Residue replacements in an antibody Fv against the thioesterase PaaI

The target is hydroxyphenylacetyl-CoA thioesterase PaaI from the Terrabacteria group.

Target sequence: MFAADAASNALGIELLHLDEGTARLSMTITARMVNGHGIGHGGYVFLLADSAFSCACNREGSVTVAAQAEIDFIAPVHVGDELVADAVERASFGRSGIYDITVRRGDQVVAEFRGRSRTLR

Starting Fv, with the heavy (H:) and light (L:) chains each numbered sequentially: VH: QVQLVQSGAEVKKPGASVKVSCKAFGYTFTRRTIHWVRQAPGQGLEWVGWILPSFGITNYAQKFQGRVTMTRDTSISTAYMELSRLRSDDTAVYYCARFHSKYFALGIWGQGTMVTVSS VL: DIQMTQSPSSVSASVGDRVTIACRASESITNSLNWYQQRPGKAPQLLIYAASNLQSGVPSRFSGSGSGTDFTLTINSLQPEDFATYYCQQFYGSQVTFGGGTKLEIK

In silico complex, binder last:
Amino acid sequence: MFAADAASNALGIELLHLDEGTARLSMTITARMVNGHGIGHGGYVFLLADSAFSCACNREGSVTVAAQAEIDFIAPVHVGDELVADAVERASFGRSGIYDITVRRGDQVVAEFRGRSRTLR
Amino acid sequence: QVQLVQSGAEVKKPGASVKVSCKAFGYTFTRRTIHWVRQAPGQGLEWVGWILPSFGITNYAQKFQGRVTMTRDTSISTAYMELSRLRSDDTAVYYCARFHSKYFALGIWGQGTMVTVSS
Amino acid sequence: DIQMTQSPSSVSASVGDRVTIACRASESITNSLNWYQQRPGKAPQLLIYAASNLQSGVPSRFSGSGSGTDFTLTINSLQPEDFATYYCQQFYGSQVTFGGGTKLEIK
């Protein structure tokens, strides 16, 4: 259940839509998330994408963990930006999964994230 | 062959509760979010909320918060919507619909369940 | 909540006519807008998703356009089966909302 992620809840990350292998989450960039130039810290964008990845790859009755994650930061983010992260399953094979997460401000892509999951049991 | 089959029509008095069922066929029930949408006679569509059956996670329309409860029984592939403290303006056809994540849309709809609230 | 305003609320038209239906969101929803067709006594059916993509089996006389706040459904050369009620619906926010509907009637 997404509500168990205290870090995501503390940052105002909201679950908008969820399906197996697919998730949509949002987060608004606040003043506490930016550097001295008003540019959002990449770590918050990463956490939003990672939260979407986690929502998309988890299944009831199994334990799935992140094995690898990578992000490309494409555009800066600023206070007041509403970011939307869309996670989609790209491949599922054996105990492994590959997920792509696109983070957008409106129609503009601000980050691309790839997660690799591993189902333990 | 994918389909959603809903329970039959209900007549209720004000103040009562109603529980509508939606049984899924032809796909893995736990993997897809079920939405509930209602339509009062001669009126438009109104979203009530959704449930993801695998975790039982729900999101309710603000208007129905505190009066609606959505549940499921994964052993019989059935979703439920319960609306309490019924009023005459809750008279509507209640639809269940399956979310398609690829389209971000409601592609498969149940046949609807008429709920009539009258004194 | 994101409010969806459809216009007109009803349209009278003849077979062969071109009809446009407008849908406006109270704030930007990007392209996260769907169109549904509802024939009398039937459940709604998905027609267009992501503003402009036709669902499988939908005739090419239907088209959707728009992004942000302003969206249009166009029906070229109306057929008898097109007389129905049409709803737009946003899926951008956590609170899903529909437009009020546009009833398309035969003249």

All structures and binding effects described here are computed predictions, not laboratory measurements.

Round 1. What do H:F55N and L:Y92W do to the starting design?

Prediction: The effect is about neutral, so the starting design remains the parent sequence, the best design so far. H:F55 lies against target N58, R59 and E60, whereas asparagine only grazes L18 and E60. Tryptophan at L:92 keeps the tyrosine's contact with target V84. H:W50 and H:I57 gain contact with target L18, and H:L52 with D19, which may offset the lost ring.

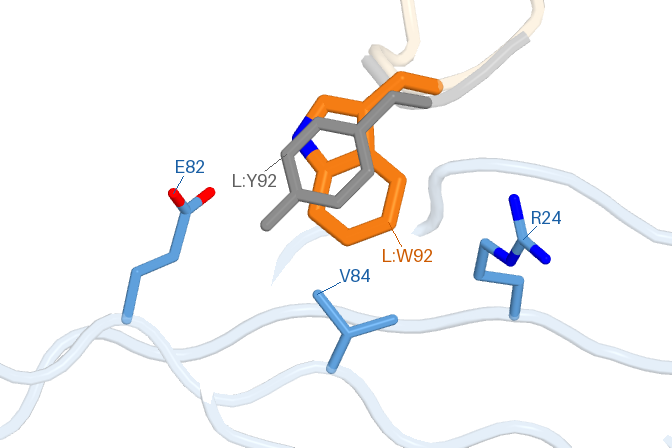
L:Y92W near target R24, E82 and V84, with the old side chain gray, the new one orange and target residues blue. The close-ups each come from a single predicted structure, whose polar contacts are dashed; only those that persist from model to model count as bonds in the text.

Round 2. How does the design respond to H:F99N with L:Y92L?

Prediction: The effect is strongly positive, and both replacements enter the parent sequence. H:F99 rests on target H17 and D19, while the smaller asparagine just brushes L18 and D19. L:92 trades contact with target V84 for a backbone hydrogen bond to R24. H:F104 now reaches target L18 and A23, and L:F91 shifts its packing from H17 to R24, although H:S101 leaves T22. Removing bulky rings may let the loops settle more closely, but neither replacement can be credited alone.

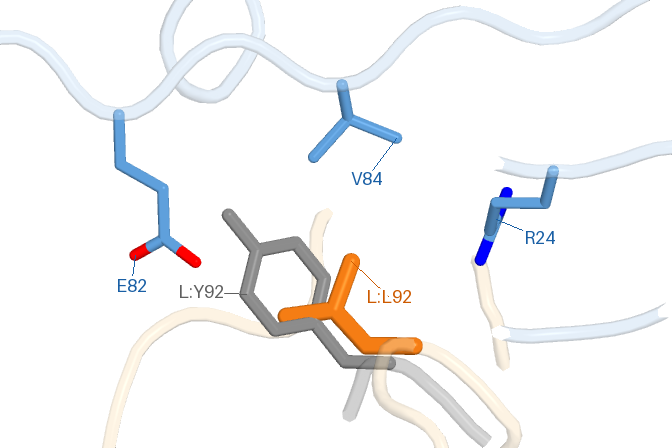
L:Y92L beside target R24, E82 and V84.

Round 3. What follows from H:K102A and L:T30N?

Prediction: This pair has a negative effect and is dropped. H:K102 has no steady target contact, and alanine only skims target T22. L:T30 sits against the target loop at G106 and D107, which asparagine hardly reaches. The branched threonine may fit that loop better.

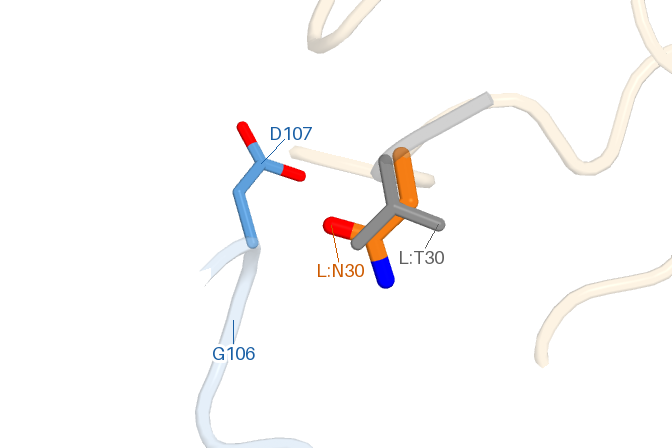
L:T30N with target G106 and D107.

Round 4. What happens with H:T33V and L:L92Q?

Prediction: A large negative effect leaves the parent sequence unchanged. In the parent, H:T33 hydrogen-bonds to the backbone of target L18 and uses its own backbone to bond with D19, while the L:L92 backbone bonds to target R24. The variant cannot be placed reliably. Valine has threonine's shape without its hydroxyl, so a lost hydrogen bond is a plausible cause, though the glutamine may contribute.

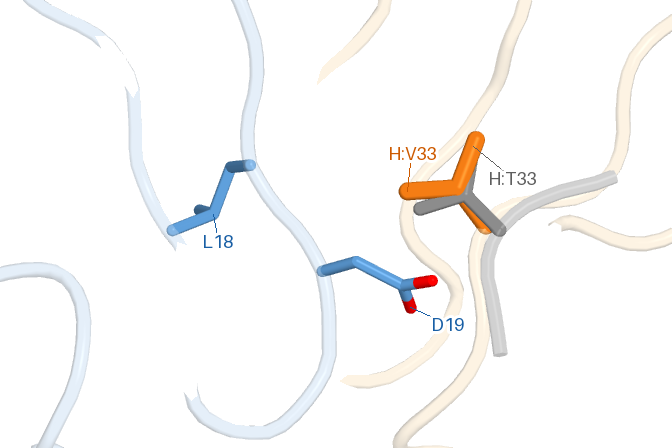
H:T33V next to target L18 and D19.

Round 5. How do H:K102M and L:F91E fare?

Prediction: Their effect is strongly negative, and neither is kept. H:K102 has no lasting contact to lose, but L:F91 leans on target R24 and makes backbone hydrogen bonds to H17 and R24. Glutamate could in principle pair with arginine, yet no dependable complex emerges. The ring may help hold the loop's backbone in position.

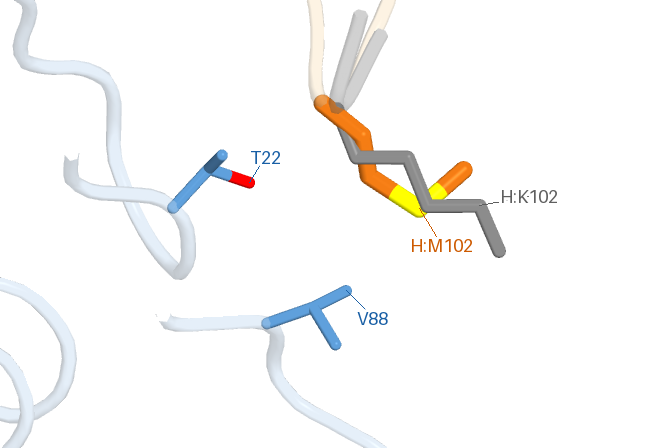
H:K102M laid onto the parent's pose, with target T22 and V88.

Round 6. What is the result of H:F104M with L:F91Q?

Prediction: The result is strongly negative, so the parent sequence stands. H:F104 covers target H17, L18, T22 and A23, and L:F91 lies along target R24. With both rings gone, the binding geometry is uncertain. Flexible side chains probably cover these strands less well than flat rings, although the two losses cannot be separated.

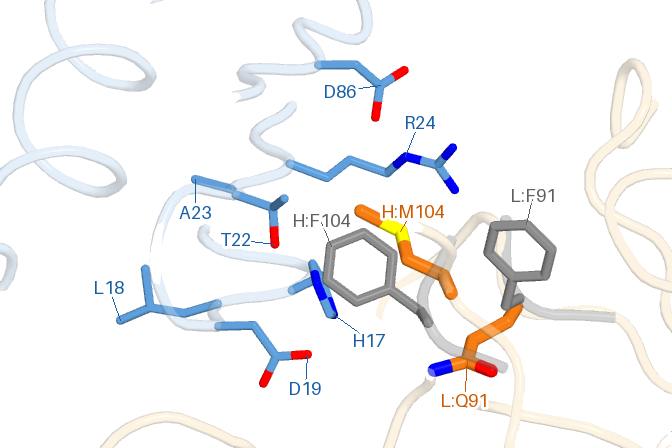
H:F104M and L:F91Q among target H17, L18, D19, T22, A23, R24 and D86.

Round 7. What do H:R31S and H:L52I bring?

Prediction: The effect is positive, and both are carried forward. H:31 gives up its salt bridge to target E20, but serine stays against that residue and forms a backbone-to-backbone hydrogen bond with it. Isoleucine at H:52 meets target L18, as leucine does. H:N99 gains a hydrogen bond to target D19, H:R32 closes on D19 and H:F55 reaches L18, while H:W50 loses H17. The pair seems to improve the fit along target L18 to E20.

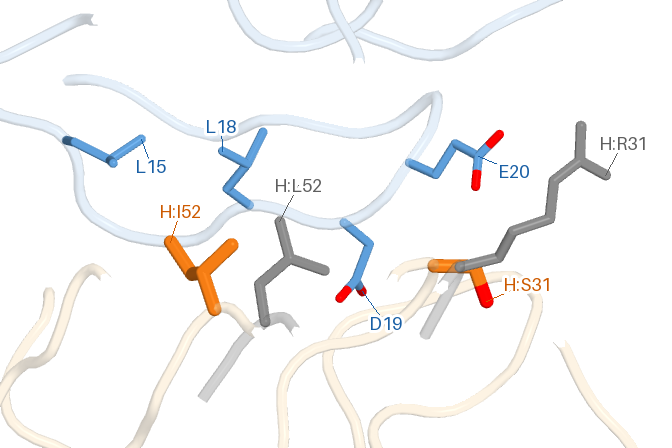
H:R31S and H:L52I with target L15, L18, D19 and E20.

Round 8. How does the parent sequence take H:S31L and L:G93A?

Prediction: The effect is large and negative, and the pair is discarded. Leucine keeps serine's contacts with target E20 and adds R59, and H:R32 gains a salt bridge to E20. Alanine preserves the L:93 backbone bond to target H17, but neighboring L:L92 loses its bond to R24. Glycine may permit a loop shape that alanine strains, though the contacts explain the size of the drop poorly.

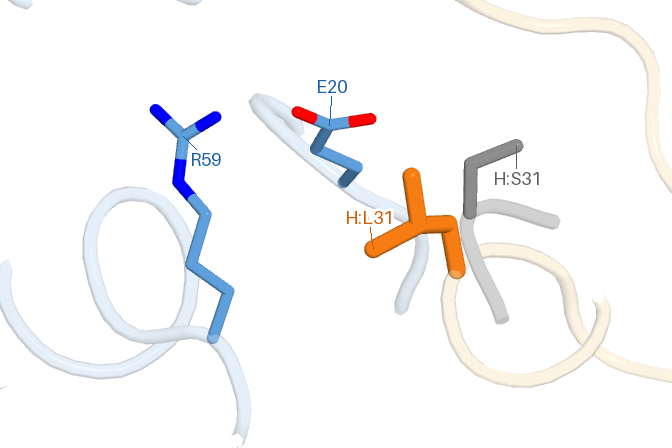
H:S31L beside target E20 and R59.

Round 9. What comes of H:I52L together with L:N31G?

Prediction: A strongly negative effect rules out the pair. H:I52 contacts target L18 and L:N31 only grazes target D107, while the variant has no trustworthy placement. Earlier designs accommodate leucine at H:52, so suspicion falls on glycine loosening the light-chain loop, but this round does not isolate it.

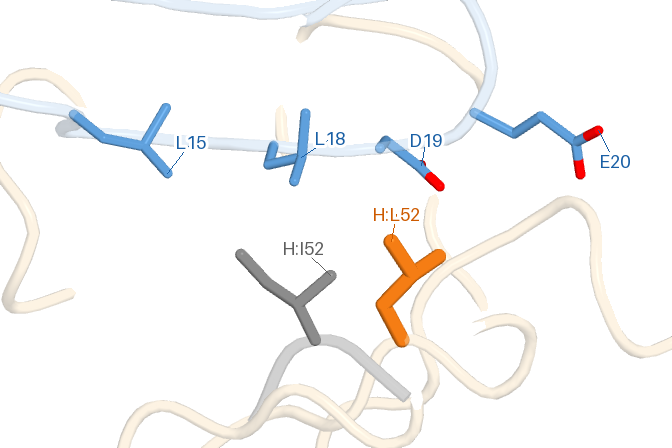
H:I52L near target L15, L18, D19 and E20.

Round 10. What changes with H:R32Y and H:F104H?

Prediction: The effect is strongly negative, and the parent sequence is retained. H:R32 forms a salt bridge with target D19 and a hydrogen bond to the E20 backbone, whereas tyrosine offers only a hydrogen bond to E20. Histidine at H:104 keeps target H17 but loses L18, D19, T22 and A23. Both the missing charge and the reduced nonpolar coverage probably matter.

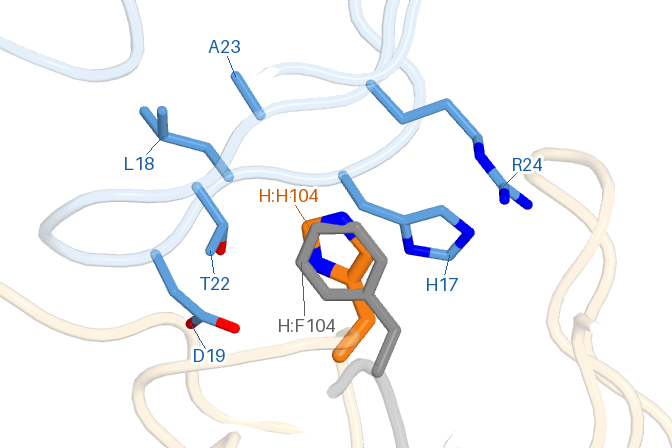
H:F104H with target H17, L18, D19, T22, A23 and R24.

Round 11. How do the adjacent replacements L:L92W and L:G93F perform?

Prediction: They have a large negative effect and are not adopted. Tryptophan lies against target R24 and V84 but lacks leucine's backbone bond to R24. Phenylalanine loses glycine's backbone bond to target H17 and makes only glancing contact with L16 and E82. The added bulk appears to pull the loop's backbone away from its partners.

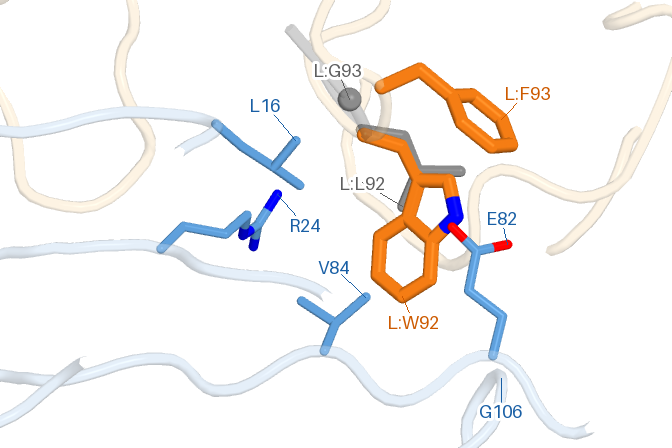
L:L92W and L:G93F among target L16, R24, E82, V84 and G106.

Round 12. What is expected from H:F55S and L:S94V?

Prediction: The effect is strongly negative, and nothing carries forward. In the parent, H:F55 contacts target M1, L18 and E60, and L:S94 rests on target L16. The variant's position is too uncertain to assign contacts. Losing the ring may hurt, but round 1 tolerates that in an earlier parent, so the branched valine could also be responsible.

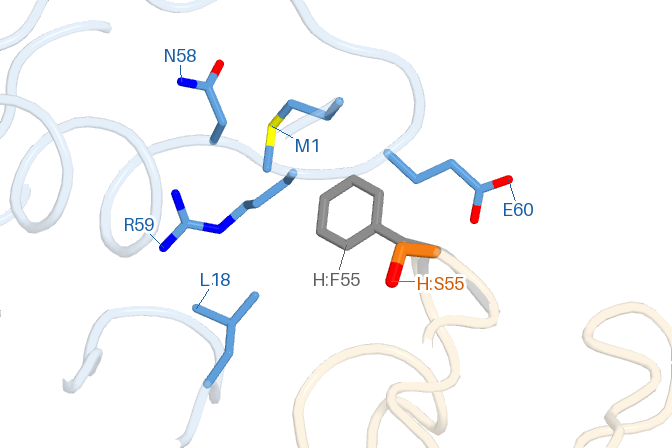
H:F55S laid onto the parent's pose, with target M1, L18, N58, R59 and E60.

Round 13. Where do L:L92T and L:S94P lead?

Prediction: The effect is roughly neutral, and the parent sequence stays as it is. Threonine keeps the backbone bond to target R24, and proline takes serine's place against target L16, although H:F104 loses contact with target L18. A bond made through the backbone can plausibly survive a new side chain if the loop holds its shape.

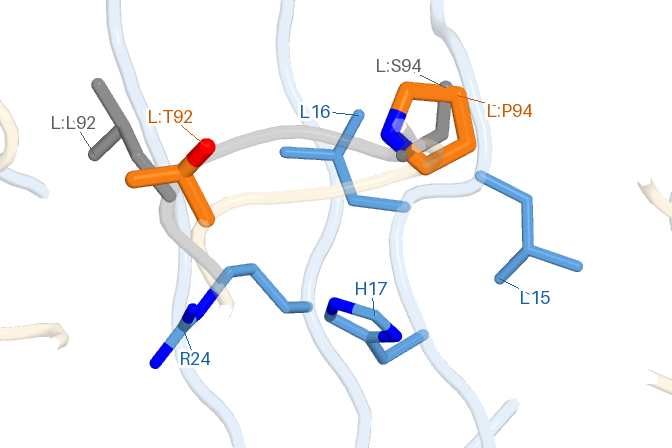
L:L92T and L:S94P with target L15, L16, H17 and R24.

Round 14. What do H:S54K and H:F55R do together?

Prediction: Their effect is strongly negative, so both are set aside. H:S54 just reaches target E60, and H:F55 lies against M1, L18 and E60. Positive charges might seem suited to that glutamate, but no reliable arrangement is found. Nearby target R59 may repel them, and the nonpolar M1 and L18 are poor partners for a charge.

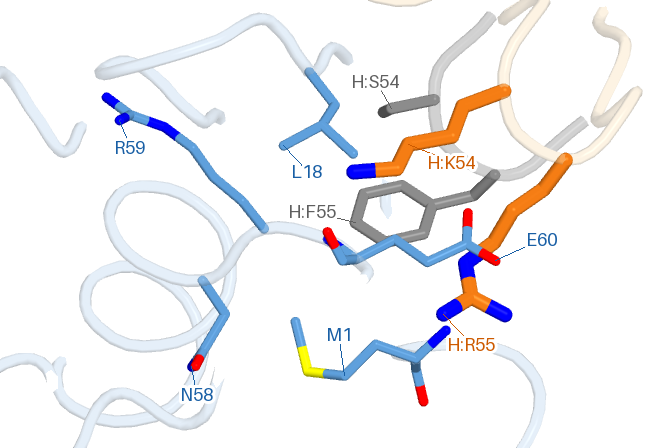
H:S54K and H:F55R near target M1, L18, N58, R59 and E60.

Round 15. How does H:I52L fare when paired with L:F91Y?

Prediction: The effect is negative, and the parent sequence remains. Leucine still meets target L18, and tyrosine keeps phenylalanine's contacts with target H17 and R24. Elsewhere, H:R32 loses its packing against target D19, H:T33 loses a hydrogen bond to D19 and H:F55 leaves L18, while H:F104 gains R24. This partly reverses the gains of round 7, suggesting that isoleucine helps seat the heavy-chain loops, though tyrosine may share the cost.

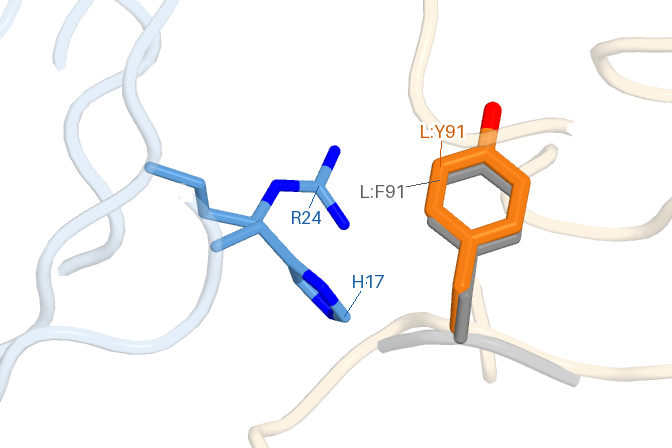
L:F91Y beside target H17 and R24.

Round 16. What results from H:R32S with L:S94F?

Prediction: The pair is dropped after a large negative effect. H:R32 pairs with target D19 and bonds to the E20 backbone, while L:S94 sits against target L16. The variant yields no credible binding mode. Serine cannot supply the salt bridge, and phenylalanine may crowd a site that accepts serine or proline.

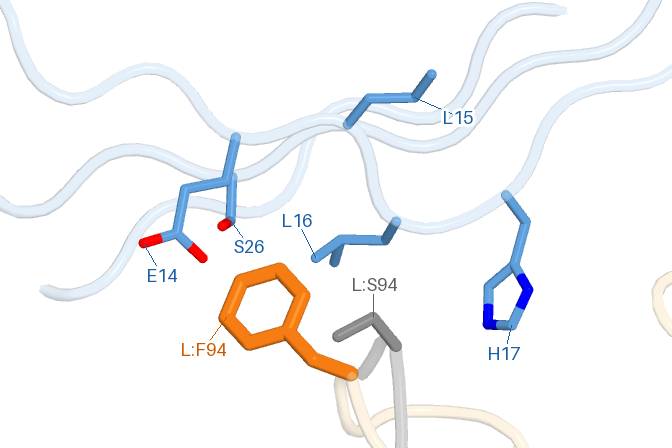
L:S94F laid onto the parent's pose, with target E14, L15, L16, H17 and S26.

Round 17. What is the effect of H:T30A and L:S32M?

Prediction: It is strongly negative, and neither replacement is kept. H:30 only skims target E60 with either side chain. L:S32 hydrogen-bonds to target R24, whereas methionine merely lies against it. H:T33 also loses a hydrogen bond to target D19. New packing of H:S54 against target E60 and H:F104 against R24 apparently cannot repay the lost polar contacts.

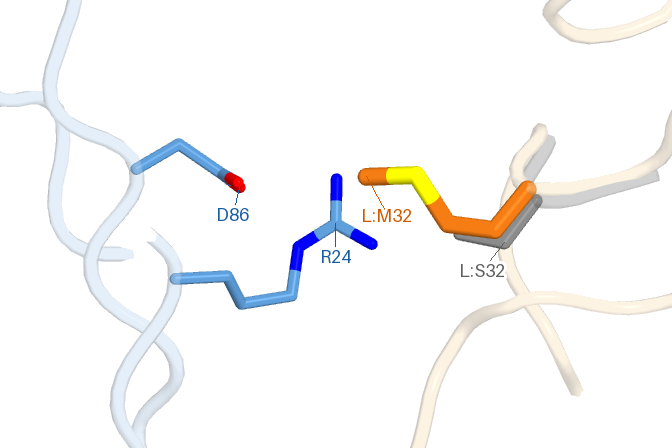
L:S32M with target R24 and D86.

The best design overall is the parent sequence from round 7, carrying H:R31S, H:L52I, H:F99N and L:Y92L. Their predicted effect relative to the start is strongly positive, and the interface is modelled with confidence.

Final sequence: VH: QVQLVQSGAEVKKPGASVKVSCKAFGYTFTSRTIHWVRQAPGQGLEWVGWIIPSFGITNYAQKFQGRVTMTRDTSISTAYMELSRLRSDDTAVYYCARNHSKYFALGIWGQGTMVTVSS VL: DIQMTQSPSSVSASVGDRVTIACRASESITNSLNWYQQRPGKAPQLLIYAASNLQSGVPSRFSGSGSGTDFTLTINSLQPEDFATYYCQQFLGSQVTFGGGTKLEIK

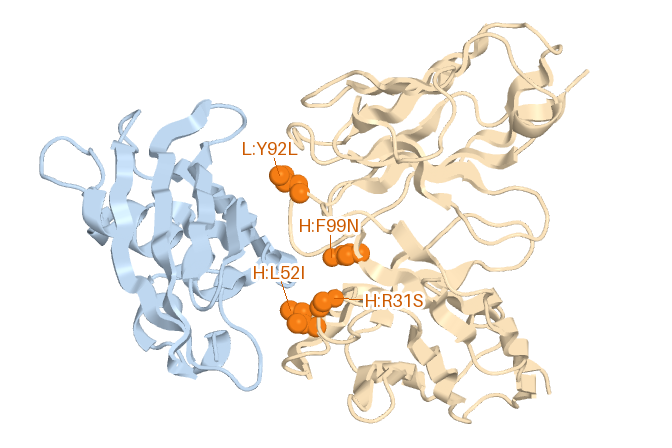
The whole final complex, with the target pale blue, the binder pale orange and side chains that differ from the start as orange spheres.

The predictions favor a binder that hydrogen-bonds along target H17 to E20 and to R24, with nonpolar packing alongside. Because the replacements come in pairs, preferences at single positions are inferences.

On the heavy chain, the favored partners for target D19 are a positive charge at H:R32, a hydroxyl at H:T33 and a small amide at H:N99, with a small H:S31 beside E20. Hydrophobic H:I52 and H:F55 cover target L18, and the ring of H:F104 spans H17 to D19, T22 and A23.

On the light chain, the predictions favor phenylalanine at L:91 and glycine at L:93, in a loop whose backbone bonds to target H17 and R24. Leucine or threonine suits L:92, and compact serine or proline suits L:94. L:S32 offers a small polar partner to target R24, and L:T30 fits against G106 and D107.

The predictions disfavor removing the rings at H:104 and L:91, adding bulk at L:93 or a branched or aromatic residue at L:94, placing positive charges at H:54 and H:55 together, and giving up hydrogen bonds to target D19 or R24 for extra packing.